Substitutions in a nanobody against a bacterial carrier domain-containing protein

Target sequence: MSPNDLKLRDLLVEILLIDDEQYRDENGPDAIETWDSLAMVRIAMAVEEAFGYGMTPEEMVSLDSIGDIKAILRAHDTRFDG

Starting nanobody, numbered sequentially along the chain like the target: QVQLQESGGGLVQAGGSLRLSCAASAAISDNWAMGWYRQAPGKERAAAAAALGEDRSDAADSVKGRFTISRDNAKNTVYLQMNSLKPEDTAVYYCAAVTLGYGGSVYWGQGTQVTVSS

Here is the predicted structure of the unmutated complex.
Amino acid sequence: MSPNDLKLRDLLVEILLIDDEQYRDENGPDAIETWDSLAMVRIAMAVEEAFGYGMTPEEMVSLDSIGDIKAILRAHDTRFDG
Amino acid sequence: QVQLQESGGGLVQAGGSLRLSCAASAAISDNWAMGWYRQAPGKERAAAAAALGEDRSDAADSVKGRFTISRDNAKNTVYLQMNSLKPEDTAVYYCAAVTLGYGGSVYWGQGTQVTVSS
Repeated sequence: MSPNDLKLRDLLVEILLIDDEQYRDENGPDAIETWDSLAMVRIAMAVEEAFGYGMTPEEMVSLDSIGDIKAILRAHDTRFDG
Repeated sequence: QVQLQESGGGLVQAGGSLRLSCAASAAISDNWAMGWYRQAPGKERAAAAAALGEDRSDAADSVKGRFTISRDNAKNTVYLQMNSLKPEDTAVYYCAAVTLGYGGSVYWGQGTQVTVSS
């Protein structure tokens, strides 16, 4: 698990109150009950602070999964491969 | 369709306070996160504070303890109390409503300028 995976996991675990095993690219608001509209904004704030990229409003409301967050961050020079 | 209109911006000295208001044209659902976003010169628009319903809220670390969001659903209005203002708080502040689910959207106000002089 890359350092950036650990960083993203830790912020999502704290905001969404999930188990570490729920940190999976396919999981999103449909799978995680606590992922409501305030959590979405909290995630955007935490991602900006941790990774230096502020998701646009279009990006934020389009998130369907943790994998979508990683895709946005990869497009902005964050690596998840080690 | 909801329309959002901000007011209360202006020029203020560092250390001062401002209170922003955001009036919505229709009733705001308790399932919508109402919030304040800001865009400083040369920066992307970023969330400053948000509330869900009248009892859940959070703020970005850079403004925690200084900015307080509150929401009055009976008046369809969201407020941002900004205290201990710093020059780095200079930005256009936008009121927004964030929805989730099918067709999730952000509804934006037109923005209000806040300028903090040193």

All structures and effects on binding described here were computed, and none has been checked by experiment.

The first step combined A50G in CDR2 with S105D in CDR3 of the starting design, which served as the reference. A50 had rested against target V41, while S105 only grazed target V61. Predicted affinity was lower, and the pair was dropped. The variant had no reliable modelled pose. Removing a methyl group from a hydrophobic contact or placing a charge near a valine could each have been responsible.

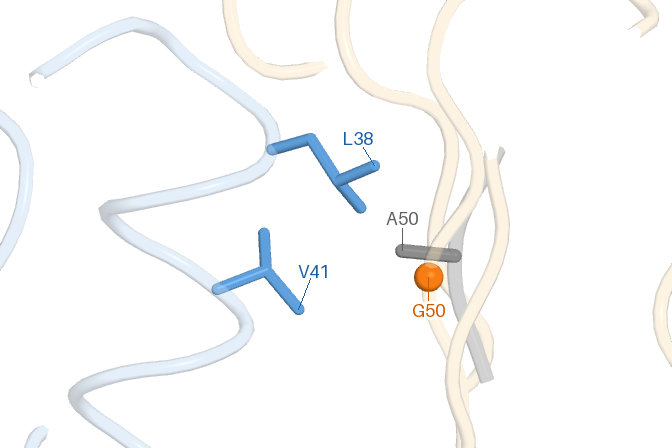
A50G is shown with target L38 and V41, with the old side chain in gray, the new one in orange and target residues in blue. Throughout, dashed lines are the polar contacts of just the one model drawn; some don't hold up in repeat predictions, and the text doesn't count them.

S105Y was tried next, alone, at the serine that skimmed target V61. Predicted affinity was essentially unchanged, so the reference stayed. The tyrosine made no more of V61 than the serine had, although binder V98 gained a backbone hydrogen bond to target S37. Position 105 seemed too peripheral for a larger side chain to matter.

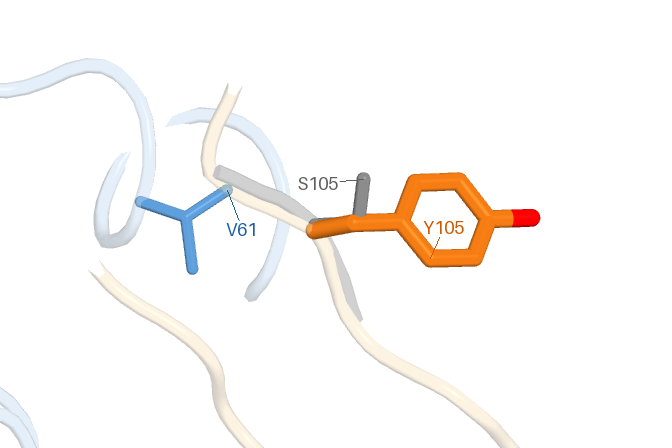
S105Y is shown with target V61.

A33G in CDR1 was then paired with D58E in CDR2. A33 had packed against target S37, and D58 had lain against target R42 and formed a salt bridge with it. The variant was expected to be a weaker binder and was set aside. With no dependable pose, the loss could not be traced to either the missing methyl group or the longer acidic side chain.

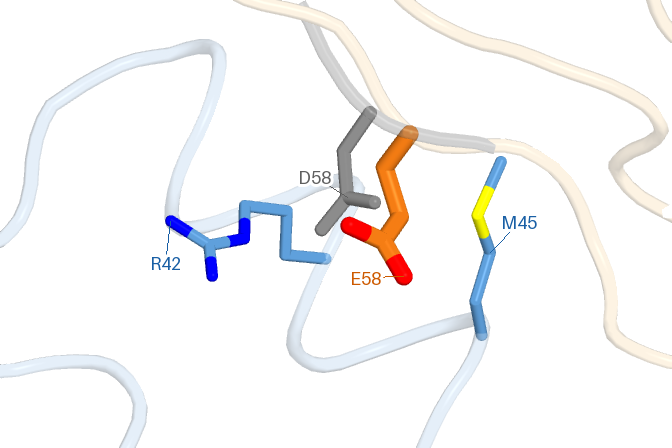
D58E is shown with target R42 and M45.

L52G removed a CDR2 side chain that had packed against target L38. This was predicted to boost binding, and the variant became the reference. G52 hardly touched L38, but binder A33 now packed against it, and binder L100 gained a backbone hydrogen bond to target S37. The leucine had probably been in the way, and removing it may have let the neighboring loops settle onto the start of this target helix.

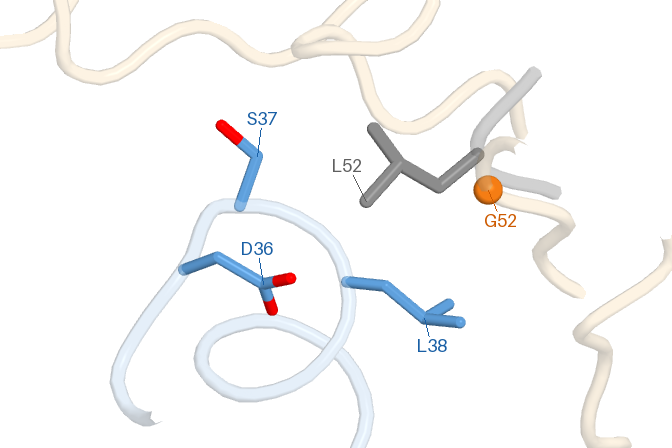
L52G is shown with target D36, S37 and L38.

The next step joined D58F to S105T. In the new reference, D58 touched target M45 as well as pairing with R42, and S105 still brushed target V61. Predicted affinity stayed about level, and neither substitution was kept. F58 gave up the salt bridge but lay against target L38, R42 and M45, while T105 remained marginal. Added nonpolar contact may have made up for the lost charge pair.

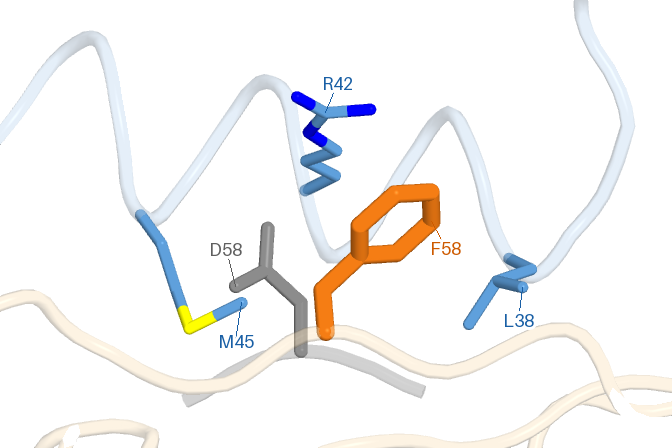
D58F is shown with target L38, R42 and M45.

A33V came together with S57F in CDR2. A33 had sat against target S37 and L38, whereas S57 had only slight contact with L38. The pair was predicted to diminish binding sharply and was discarded. V33 reached target V41, and binder V106 picked up target E58, but binder N31 lost its backbone hydrogen bond to S37 and binder V98 lost V41. F57 stayed at the fringe. The branched valine may have crowded a close fit, though the phenylalanine could also have disturbed CDR2.

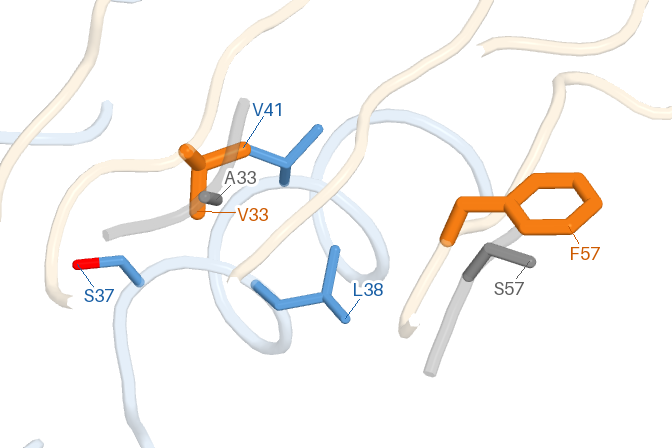
A33V and S57F are shown with target S37, L38 and V41.

N31Y in CDR1 and A59Y in CDR2 followed. N31 had made its backbone hydrogen bond to target S37, and A59 had just reached target M45. The expected effect was neutral, and the reference stood. Y31 kept the bond, as was reasonable for an interaction that did not use its side chain, and Y59 still only skirted M45. Neither ring found a surface to cover.

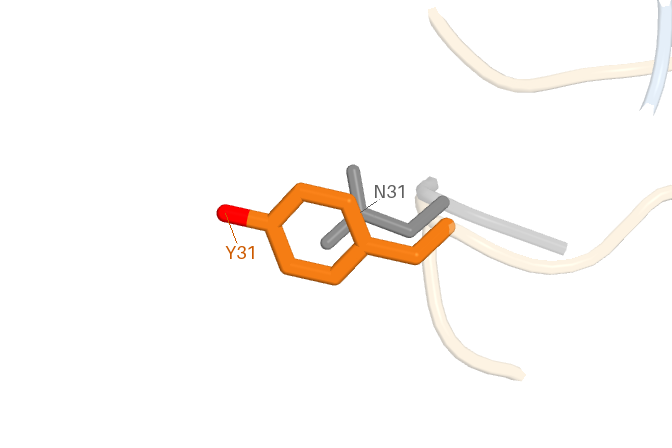
N31Y is shown with no target residue close enough to be drawn.

R56G removed a CDR2 arginine that had formed a salt bridge with target D36 and packed against target L38. It was expected to hurt and was not retained. G56 made only glancing contact with target L38 and R42, and binder V98 came away from target V41. A new backbone hydrogen bond from binder S57 to R42 evidently did not compensate. Arginine seemed to suit this site by offering both a charged tip for D36 and a hydrocarbon stem for L38.

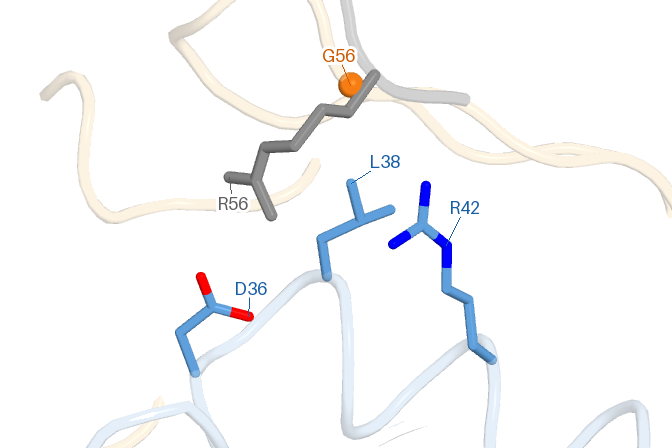
R56G is shown with target D36, L38 and R42.

G103Q added a side chain at a CDR3 position that had faintly touched target V61. Predicted affinity barely moved, and the glycine stayed. Q103 had no persistent contact with the target, which suggested that this part of the loop lay outside the working interface.

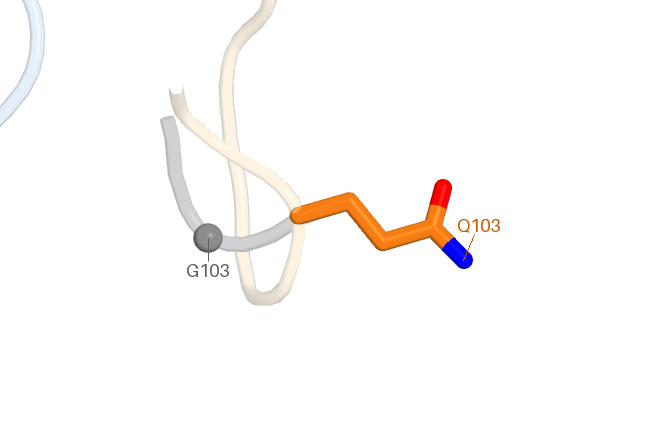
G103Q is shown with no target residue close enough to be drawn.

R56S and D58E altered the nanobody's salt bridges together. R56 had engaged target D36 and L38, and D58 had engaged target R42 and M45. Predicted affinity was much lower, and both were rejected. S56 lost the bridge to D36 and scarcely met L38. E58 kept the bridge to R42 but lost M45, and binder V98 lost target V41. Losing the arginine probably explained part of the drop, and keeping a negative charge at 58 did not prevent it.

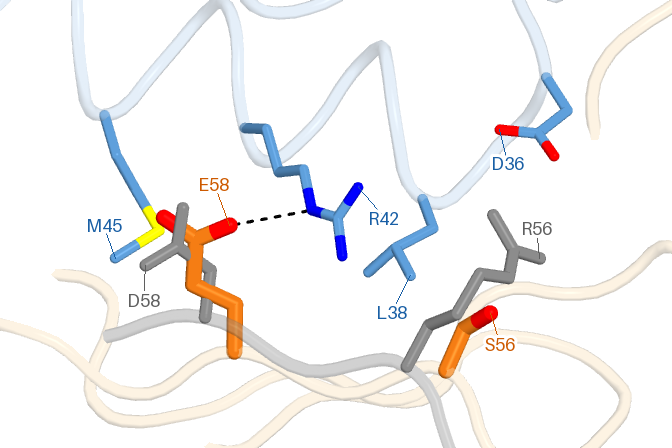
D58E and R56S are shown with target D36, L38, R42 and M45.

I28L in CDR1 was tested with L100I in CDR3. I28 had no lasting contact with the target, while L100 packed against target D36, S37 and M40 and made a backbone hydrogen bond to S37. The variant was expected to be a stronger binder and became the reference. I100 kept that bond and the packing on D36 and M40, and traded packing on S37 for target P29, W35 and V61. Binder V106 gained target E58, binder V98 lost target V41, and L28 remained out of contact. A better fit of isoleucine to this largely hydrophobic patch was the likelier cause, although the substitutions were not separated.

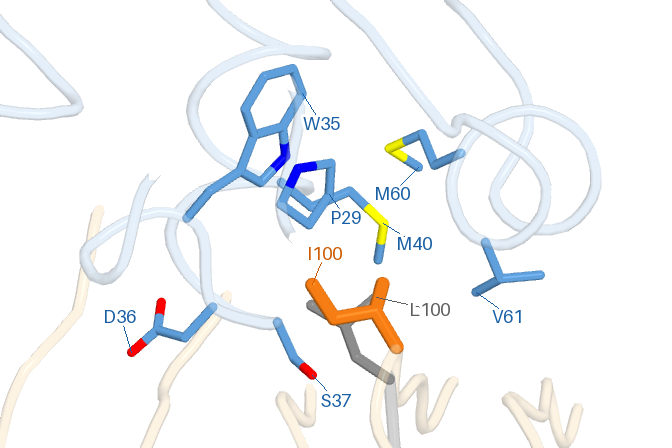
L100I is shown with target P29, W35, D36, S37, M40, M60 and V61.

R56Y was then combined with I100H. R56 had held target D36 and L38, and I100 had occupied the patch around target P29, W35 and M40. This was expected to hurt considerably, and the reference was unchanged. Y56 packed against target L38 and R42 and hydrogen bonded to R42, but the bridge to D36 was gone. Binder D58 lost its hold on R42, and framework A47 lost target M45. H100 kept the backbone bond to target S37 but missed W35 and V61. Either the rearrangement around R42 or a more polar ring in the hydrophobic patch could have been costly.

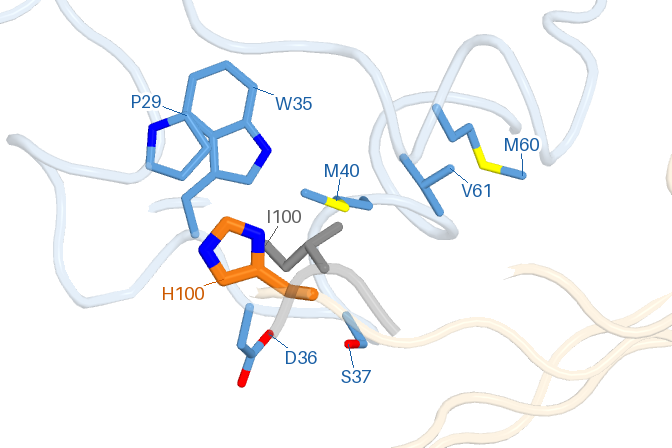
I100H is shown with target P29, W35, D36, S37, M40, M60 and V61.

In the next step R56S was paired with D58Y, again replacing the partners of target D36 and R42. Predicted affinity was lower, so the pair was left behind. Y58 packed against target R42 and M45, S56 hardly reached target L38, and both salt bridges disappeared. Binder I100 also lost target W35. Since an aromatic residue at 58 had been tolerated earlier, the missing arginine was the more likely cause.

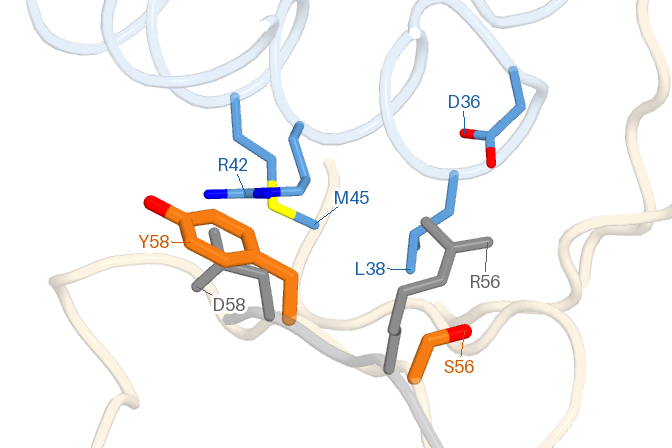
D58Y and R56S are shown with target D36, L38, R42 and M45.

S57I and I100V changed a serine at the edge of target L38 and the isoleucine that spanned target P29, W35, D36, M40 and V61. The result was expected to be a much weaker binder and was not carried forward. V100 packed against D36, S37 and M40 and kept its backbone bond, but no longer reached P29, W35 or V61. Valine was probably too short for the patch. I57 remained peripheral, yet both hydrophobic replacements of S57 had now appeared in large predicted losses, so it could not be cleared.

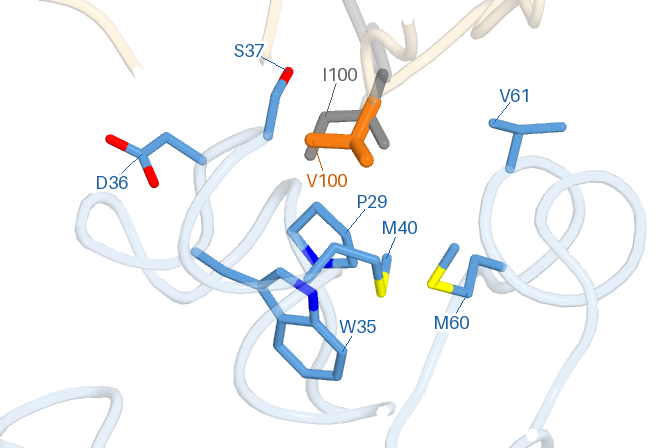
I100V is shown with target P29, W35, D36, S37, M40, M60 and V61.

N31F and G52Y introduced aromatic rings where N31 had bonded through its backbone to target S37 and G52 had lightly touched target L38. They were predicted to diminish binding greatly and were dropped. No trustworthy pose emerged, so new contacts could not be read. Position 31 had already accepted tyrosine, whereas 52 had benefited from losing its side chain, which pointed to crowding by Y52 as the probable cause.

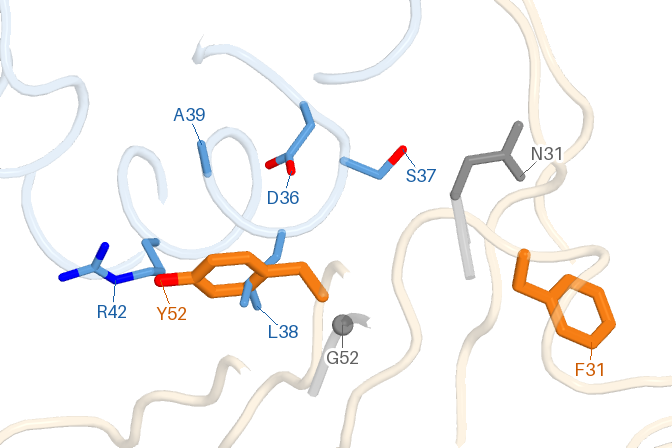
G52Y and N31F, laid onto the earlier design's pose, are shown with target D36, S37, L38, A39 and R42.

R56Y was then made on its own, replacing the arginine that met target D36 and L38. Predicted affinity was far lower, and R56 was retained. As before, Y56 lost D36, packed against L38 and took up a hydrogen bond with target R42, while binder D58 lost R42 and binder A47 lost target M45. The tyrosine seemed to remove one salt bridge directly and disrupt the other by competing for R42. It was sufficient for a large predicted loss, which left the effect of the earlier I100H unresolved.

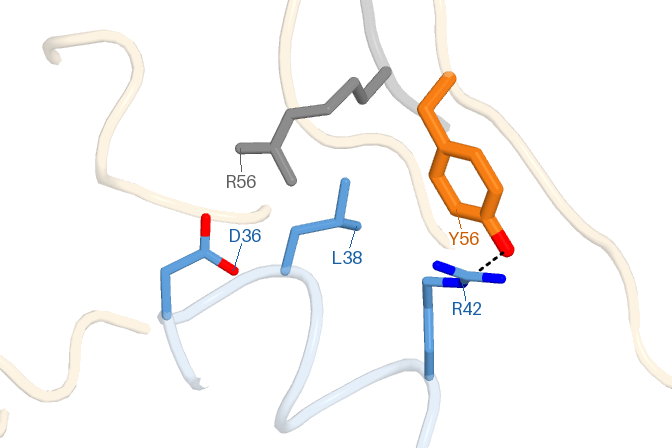
R56Y is shown with target D36, L38 and R42.

G52V was tried with R56K. G52 had been barely in contact with target L38, while R56 packed against it and paired with target D36. The combination was expected to hurt and was not adopted. V52 packed against L38, but binder A33 lost that contact and binder I100 lost target W35. K56 kept the positive charge yet made no salt bridge and only brushed L38. Lysine may have lacked arginine's reach and geometry, and valine may have restored the obstruction at 52.

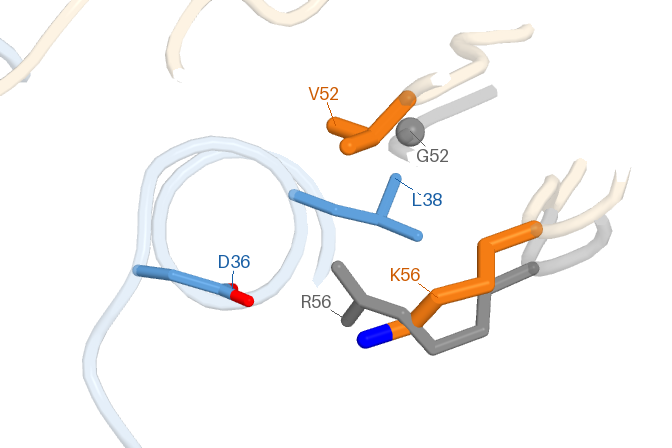
R56K and G52V are shown with target D36 and L38.

T99L and I100F changed adjacent CDR3 residues. T99 had grazed target S37 and V61, and I100 had packed against target P29, W35, D36, M40 and V61. Predicted affinity was higher, and the variant became the reference. F100 covered P29, W35, D36, S37 and M40 and extended to target M60 and L63, giving up V61 but keeping the backbone bond to S37. L99 remained marginal, and framework D61 no longer packed against target E49, although the like charges stayed close. The broad nonpolar ring probably filled the patch more completely, though a contribution from L99 could not be excluded.

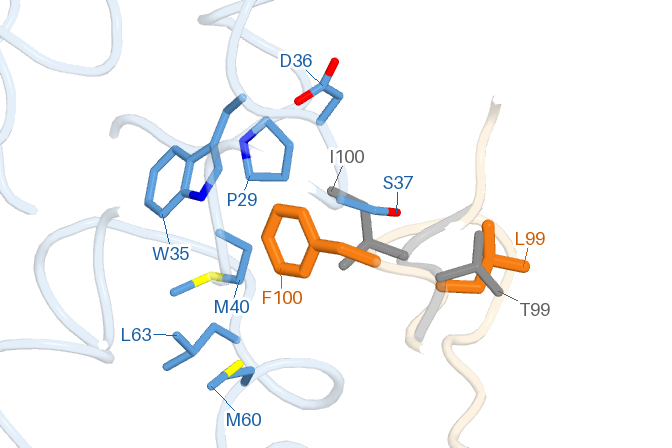
I100F and T99L are shown with target P29, W35, D36, S37, M40, M60 and L63.

This reference was the best design of the run, carrying I28L, L52G, T99L and L100F relative to the start. It was expected to be a much stronger binder than the starting nanobody, and its interface was modelled with confidence.

Final sequence: QVQLQESGGGLVQAGGSLRLSCAASAALSDNWAMGWYRQAPGKERAAAAAAGGEDRSDAADSVKGRFTISRDNAKNTVYLQMNSLKPEDTAVYYCAAVLFGYGGSVYWGQGTQVTVSS

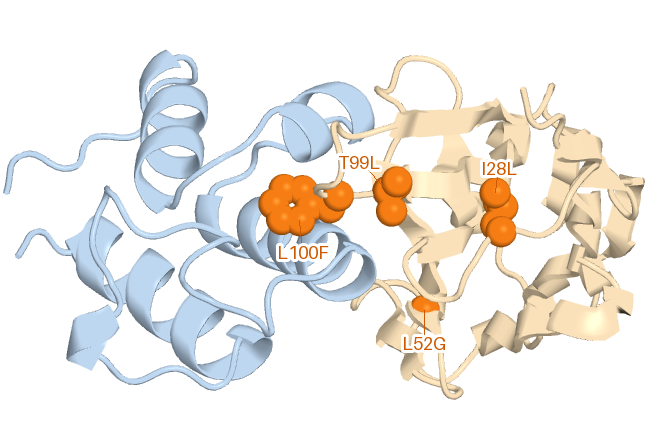
The whole final complex is shown with the target in pale blue, the binder in pale orange and the side chains that differ from the start as orange spheres.

Taken together, the predictions favored a large hydrophobic side chain at binder position 100, with phenylalanine covering the target patch formed by P29, W35, M40, M60 and L63. They favored arginine at 56, pairing with target D36 and lying against L38, and glycine at 52, which appeared to leave room for binder A33 to meet L38. Aspartate at 58 paired with target R42, although phenylalanine was tolerated there. Binder positions 31 and 100 made backbone hydrogen bonds to target S37. Small alanines at 33, 47 and 50 sat against target S37, M45 and V41 respectively, while binder Y37, V106 and W108 covered target P57, with W108 also hydrogen bonding to target E58.

The predictions argued most clearly against replacing binder R56, especially with tyrosine. With less certainty, because these substitutions came in pairs, they also disfavored added bulk at 33, 52 or 57, glycine at 33 or 50, glutamate at 58 and a shorter side chain at 100. Larger side chains at binder positions 31, 59, 103 and 105 brought no predicted gain.